Reshaping a minibinder against a head-tail adaptor protein

A leucine at the end of a run of acidic loop residues marks the site studied here on the head-tail adaptor protein. Nearby strands and the target's N-terminus complete the surface, which faced a helical minibinder of 75 residues. All structures and outcomes below were computed, and none was tested by experiment.

Target: MLGTETVVVAGDFVRDEDGKVTQSAGIGPVAGCQVQPLTSQELVERGRSATDDAVRVLLPITDGITRDSLLVVRGVTYQIDGNPQPYVDPDDPELSGYDIEATRREG

Starting binder: SIMRDLVERLRRMLEEGRTDEDFVREMENAIPEIHKRGKPLRVLNAVVAFMAKASTPEEALALGEKYLRKIEANQ

The two are predicted to dock like this:
């Protein structure tokens, strides 16, 4: 298809009752996405460093995406900023999708 | 409208014989433009949809025209 990327929707890391960190279940690869870096101005408007590695990811409607999901783009893991809410078009499913902002997750 | 402007750009690029890479680049550049112009989610999702579904610029134009009609019908 023209210029799309596949984004892997992964589960977050969680601490169990024994204090161990494990990764919850994810959804897996989602094709047909668009990935755009956030501009320096957008980052500054959000109170962020203009040099932060943050992206806007446009995805088709995908069951199971939550605020705890991670987005893996070209092998780089991003943590979702805020609460991902899909736009579900009442008349046209083809015009539905997510517009998710995410920030690179590093230790 | 933003969507009408995009469809006209696609049509013009096809008439000019632009490459598939030019279509991809132009549509990728349109996404931040749409976002700055009020972030109309239907238009953003239409671009994502026709880029994901089309294998050629001709198919992208046909889908773009279809989505334009849907968007304008709900205004």
């Amino acid at each position: 298809m023209l210029g799309t990327e596949t984004v892997v929707v992964a589960g977050d890391f969680v601490r169990d009752e024994d204090g161990k960190v494990t990764q919850s279940a994810g959804i897996g690869p989602v094709a047909g996405c668009q990935v755009q870096p956030l501009t320096s101005q957008e980052l500054v408007e959000r109170g962020r460093s203009a040099t932060d590695d943050a992206v806007r990811v446009l995805l088709p409607i995908t069951d199971g995406i939550t605020r705890d999901s991670l987005l893996v783009v070209r092998g780089v893991t991003y943590q979702i900023d805020g609460n991902p809410q899909p736009y579900v078009d009442p008349d046209d499913p083809e015009l539905s999708g997510y517009d998710i902002e995410a920030t690179r997750r590093e230790g | 409208s933003i969507m009408r402007d995009l469809v006209e750009r696609l049509r013009r690029m096809l008439e000019e014989g632009r490459t598939d890479e030019d279509f991809v680049r132009e549509m990728e550049n349109a996404i931040p433009e749409i976002h700055k112009r009020g972030k109309p989610l239907r238009v953003l999702n239409a671009v994502v949809a026709f880029m994901a579904k089309a294998s050629t610029p001709e198919e992208a134009l046909a889908l773009g025209e279809k989505y334009l009609r849907k968007i304008e019908a709900n205004q």

In the starting model, the binder's second and third helices lay across the site, and its fourth reached the acidic loop. Every replacement was made in the binder, and each mutant was compared with the reference, the best design up to that point.

The L44I+V48K mutant was thought to be far less able to bind. In the third helix, V48 had rested on target Q34 and L58, while L44 grazed target L58 and D99. The mutant had no reliable docked structure, so neither replacement could be blamed alone.

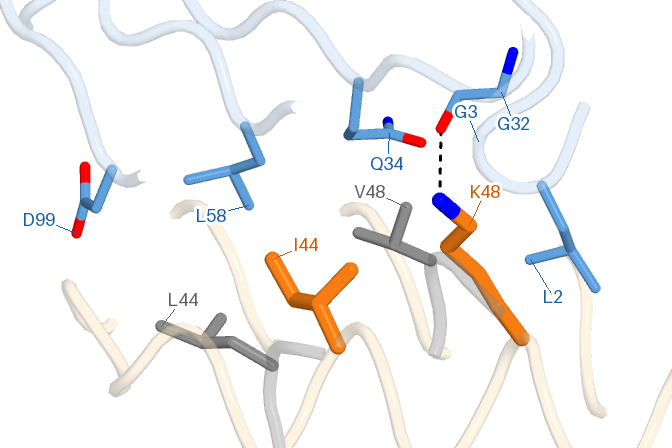
L44I and V48K near target Q34, L58 and D99, with old side chains gray, new ones orange and target residues blue. Throughout, dashed lines are the polar contacts of just the one model drawn; the text goes by what most predictions agree on, which may be fewer bonds.

Modeling suggested that, upon V24S+A60F, the binder lost affinity. V24, in the second helix, had lain against target L2 and G3, and A60, in the fourth, had brushed L2. No dependable pose emerged. Serine may have offered too little nonpolar surface, or phenylalanine too much bulk.

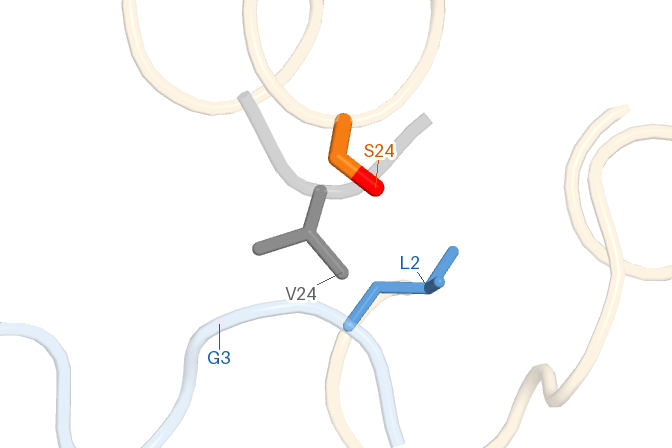
V24S beside target L2 and G3.

For V24G+A46Q, predicted binding was much weaker than that of the reference. Glycine removed the side chain that had met target L2 and G3, and it generally destabilizes helices. Glutamine lengthened a third-helix residue that had only skimmed target L95. Without a trustworthy complex, either explanation remained conjecture.

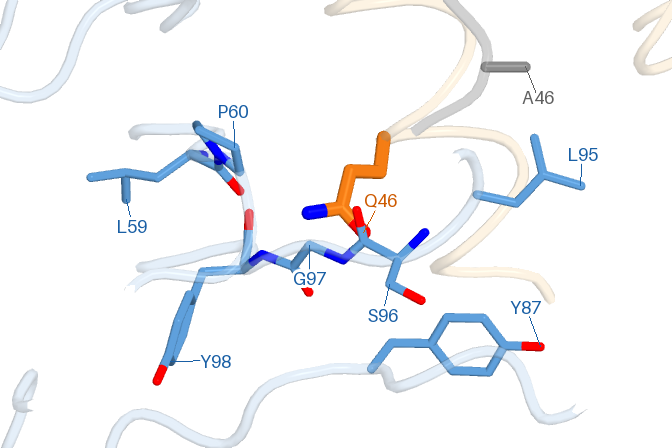
A46Q, laid onto the earlier design's pose, near target Y87, L95 and S96.

Swapping in A46F+A54V was expected to leave a much weaker binder. A46 had sat at the edge of target L95, and A54, in a loop, had formed a backbone hydrogen bond with target L2. Larger side chains may have crowded these spots, but the mutant could not be placed with confidence.

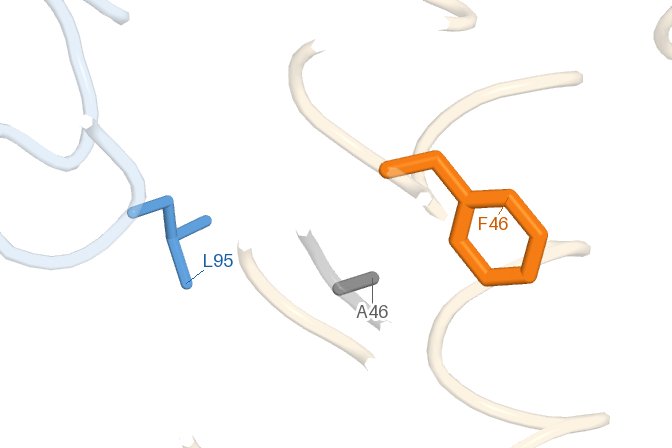
A46F beside target L95.

The V24I+K53G mutant probably bound far less strongly, according to the model. Isoleucine enlarged the residue facing target L2 and G3, while glycine eliminated the third-helix lysine that had paired with target E94. Losing that salt bridge was a plausible cost, although the docking was too uncertain to tell.

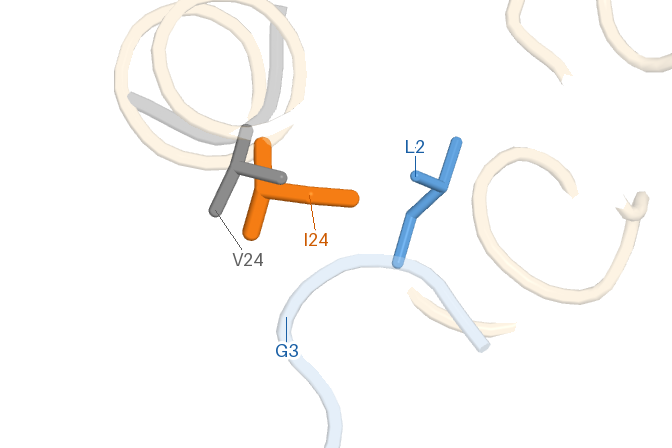
V24I, laid onto the earlier design's pose, beside target L2 and G3.

The E28R+A52P mutant was predicted to be less able to bind. E28, in the second helix, had made a backbone hydrogen bond to target Q36, and A52, in the third, had touched target G32. No convincing pose resulted. Proline lacks an amide hydrogen and may have distorted its helix, though the charge reversal could also have mattered.

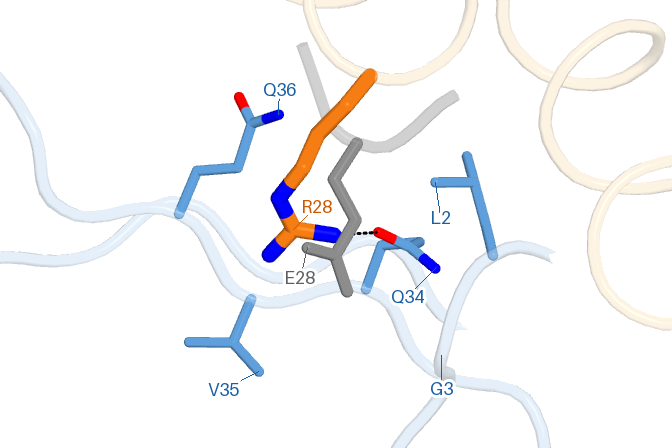
E28R near target Q34, V35 and Q36.

Upon M51Q+N74W, the modeled binder lost a great deal of affinity. M51, in the third helix, had held target L2 through both packing and a backbone hydrogen bond. N74, in the fourth, had hydrogen-bonded to target D91. Glutamine perhaps suited the leucine poorly, or tryptophan the acidic loop, but no settled structure was available to decide.

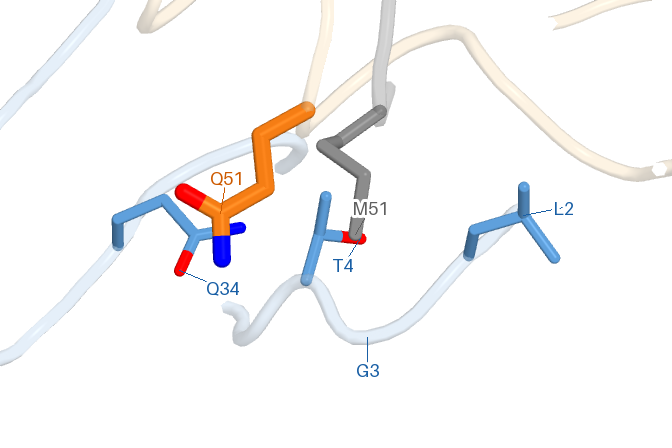
M51Q, laid onto the earlier design's pose, near target L2, G3 and T4.

Computed binding of V24I+N45S was far weaker than that of the reference. N45, in the third helix, had hydrogen-bonded to the backbone of target L95 and lain against L95 and S96. Serine may have been too short to do the same. The pose was again unreliable, and the isoleucine facing target L2 could not be ruled out.

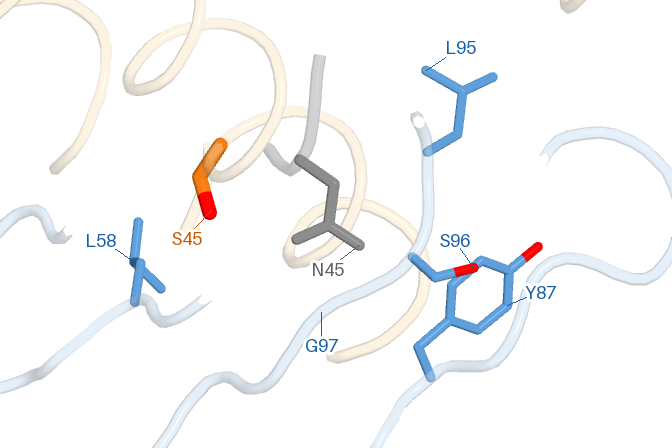
N45S, laid onto the earlier design's pose, near target L95, S96 and G97.

Swapping in N45F+A52N was predicted to give a stronger binder. F45 gave up the asparagine's hydrogen bond but spread across target Y87 and the stretch from L95 to D99. Where alanine had merely touched target G32, N52 hydrogen-bonded to its backbone and to target Q34, and leaned on T4. The ring apparently filled a broad surface while the amide satisfied polar groups, though their shares could not be separated. This mutant became the reference.

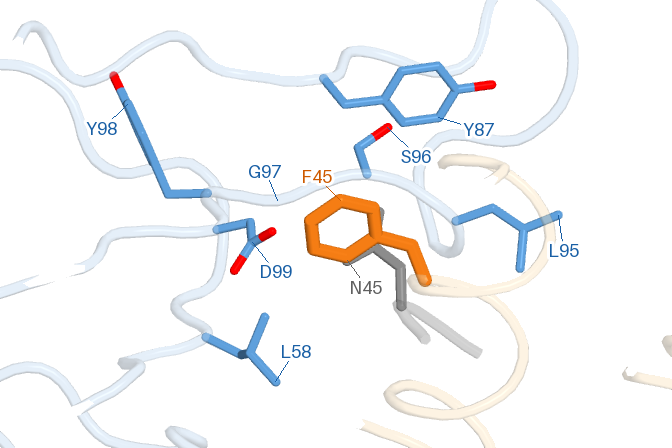
N45F among target Y87, L95, S96, G97, Y98 and D99.

The R37E+V48K mutant probably bound less strongly, by the model's estimate. Valine had touched only target L58, whereas K48 extended along L58, L59 and P60 and hydrogen-bonded to the G32 backbone. These added contacts did not explain the decline. Binder loop position 37 made no lasting contact before or after, but trading a positive charge for a negative one may have been costly against an acidic target.

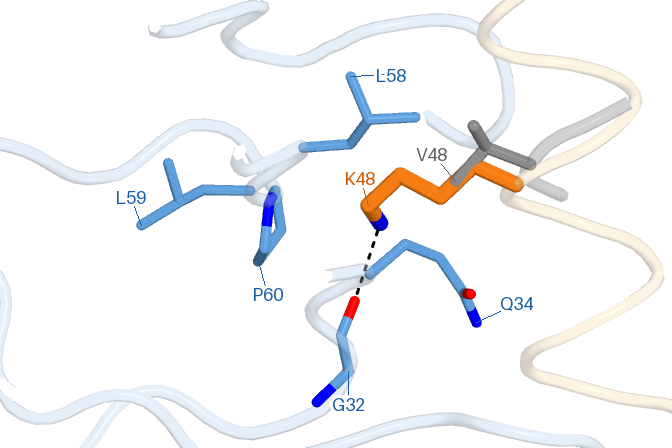
V48K near target G32, L58, L59 and P60.

The V24T+Y67K mutant was computed to be less able to bind. Valine had packed against target M1 and L2, but threonine hardly reached L2. In the fourth helix, K67 kept the tyrosine's contact with target L95 and gained a salt bridge to D92, yet surrendered the hydrogen bond and packing with E94. The new ion pair seemingly did not repay these losses.

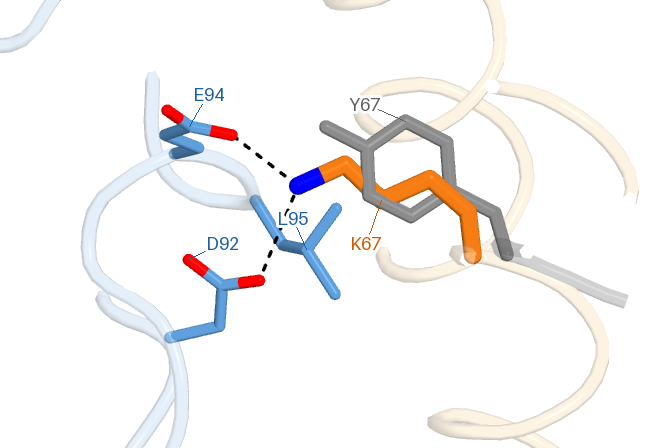
Y67K near target D92, E94 and L95.

Modeling indicated that, upon N52D+K66W, the binder lost affinity. D52 hydrogen-bonded to target T4 but no longer to Q34 or the G32 backbone. Aspartate, unlike asparagine, has no side-chain hydrogen to donate, which may account for the loss. Position 66, in the fourth helix, only grazed target E94 with either residue, although tryptophan removed a positive charge there.

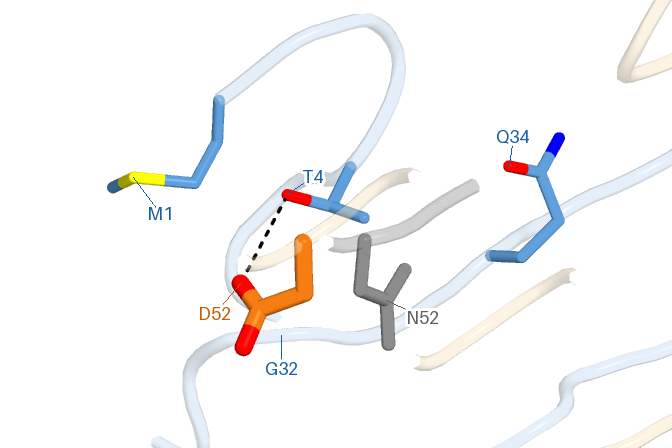
N52D near target T4, G32 and Q34.

Predicted binding of D20E+P32I was stronger than that of the reference. Both replacements lay in the second helix. The longer E20 packed on target L2, where aspartate had only brushed M1. I32 settled on target T39, where proline had skimmed Q36 and R56. Removing proline may also have regularized the helix, and binder H35 now lay against target D99. The pair was carried forward in the new reference.

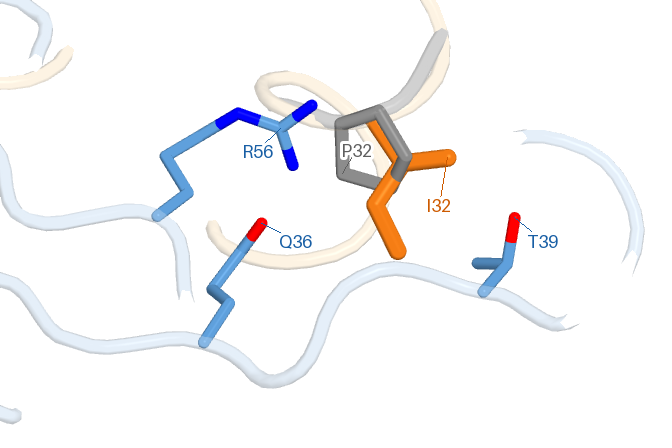
P32I near target Q36, T39 and R56.

Swapping in K36Y+V48Y was expected to leave a weaker binder. Y48 reached beyond valine's contact with target L58 to Q34, L59 and G32, hydrogen-bonding to the G32 backbone. Position 36, in the second helix, remained barely in reach of target Q41. However, the salt bridges from binder K39 to target D99 and from binder R42 to target D91 disappeared. The bulky ring may have shifted the binder, or the lost lysine charge may have mattered.

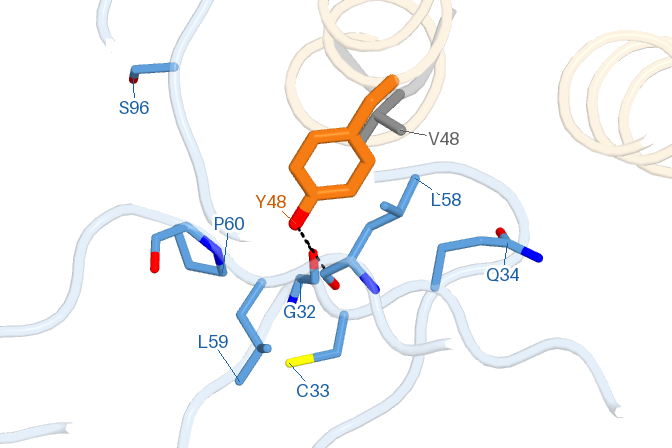
V48Y near target G32, Q34, L58 and L59.

The K53M+N74Q mutant probably bound much less strongly, as modeled. M53 still touched target E94 but could not form lysine's salt bridge, and Q74 lost asparagine's hydrogen bond to target D91. Binder M27 and I31 also came away from the target. Polar links to the acidic loop thus appeared to help seat the whole binder.

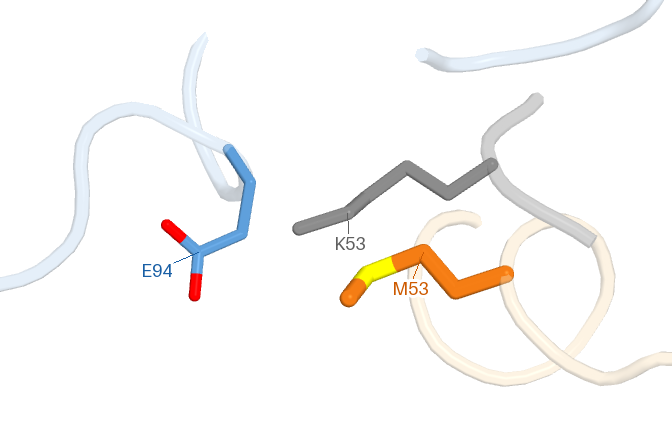
K53M beside target E94.

The V48K+T56S mutant was predicted to be better able to bind, and it became the reference. K48 added target L59 and P60 to valine's contact with L58, and hydrogen-bonded to Q34 and the G32 backbone. Binder loop position 56 grazed target L2 both before and after. Lysine plausibly helped by combining a nonpolar stem with a donor tip. Its earlier setbacks had involved different partners and references, so any benefit depended on context.

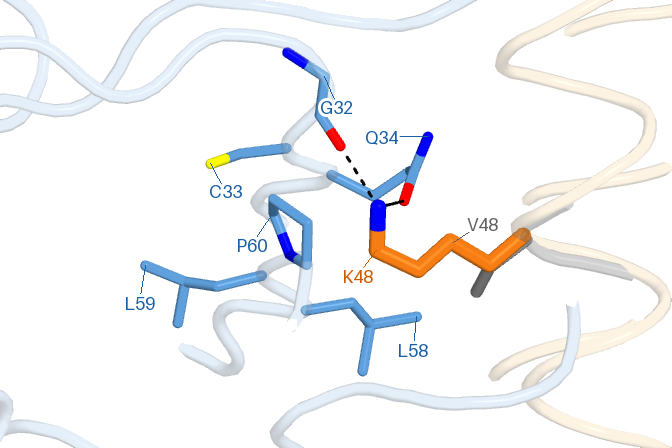
V48K near target G32, Q34, L58, L59 and P60.

Upon M13L+S55N, the binder roughly retained its modeled affinity, and the reference stood. Position 13, in the first helix, had no steady target contact with either residue. In the loop, N55 hydrogen-bonded to the backbone of target M1, which serine had barely reached. A bond to a probably mobile chain end may have been worth little.

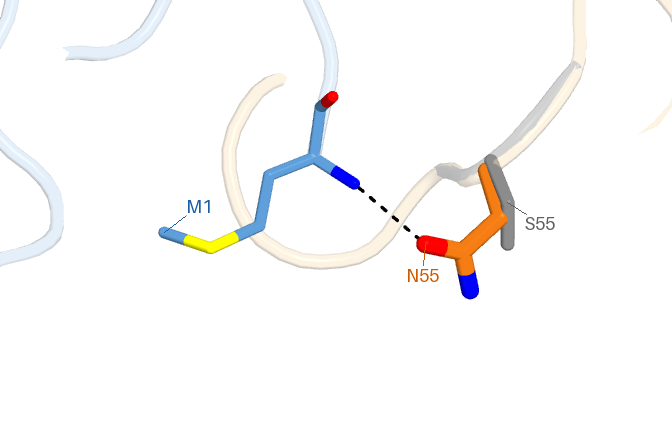
S55N beside target M1.

Computed binding of L44I+S55N was weaker than that of the reference. N55 again bonded to target M1. I44 kept leucine's contact with target L58 but lost D99, and the salt bridge from binder K39 to D99 vanished too. Since S55N had appeared harmless beside M13L, the likelier cause was isoleucine, whose branch lies closer to the backbone.

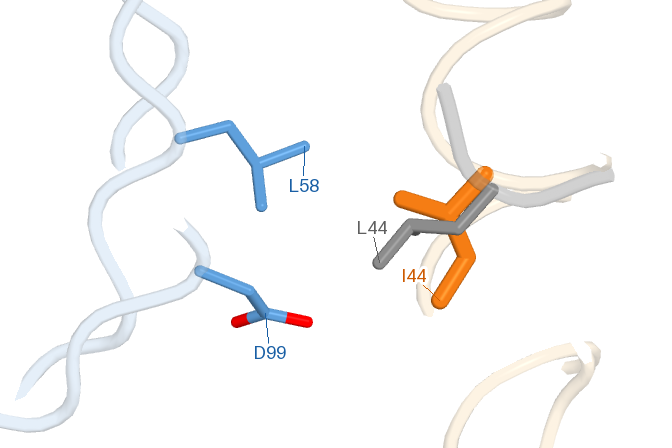
L44I near target L58 and D99.

The best design overall therefore carried D20E+P32I+N45F+V48K+A52N+T56S. It was predicted to bind far better than the starting design, with a confidently modeled interface.

Final binder: SIMRDLVERLRRMLEEGRTEEDFVREMENAIIEIHKRGKPLRVLFAVKAFMNKASSPEEALALGEKYLRKIEANQ

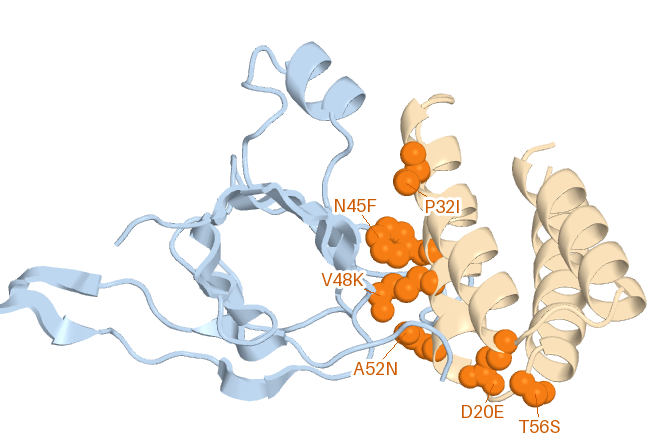
The final complex, with the target pale blue, the binder pale orange and side chains that differ from the start as orange spheres.

The predictions favored a third helix that combined packing with hydrogen bonding: leucine at 44 against target L58 and D99, an aromatic ring at 45 across target Y87 and L95 to D99, and donors such as K48 and N52 toward target G32 and Q34. Binder E20, V24 and M27 covered target L2, the backbone at 51 and 54 bonded to the target's N-terminus, and I32 met target T39. The target's acidic residues were best answered by binder K39, R42, K53 and K70, supported by H35 and Y67.

The predictions disfavored every mutant that replaced V24, enlarged A46, put isoleucine at 44, tyrosine at 48, or proline or aspartate at 52, or removed K53 or N74. Replacements always came in pairs, so these preferences remained inferences. Added contacts alone were a poor guide, particularly when links to the target's acidic residues were lost in exchange.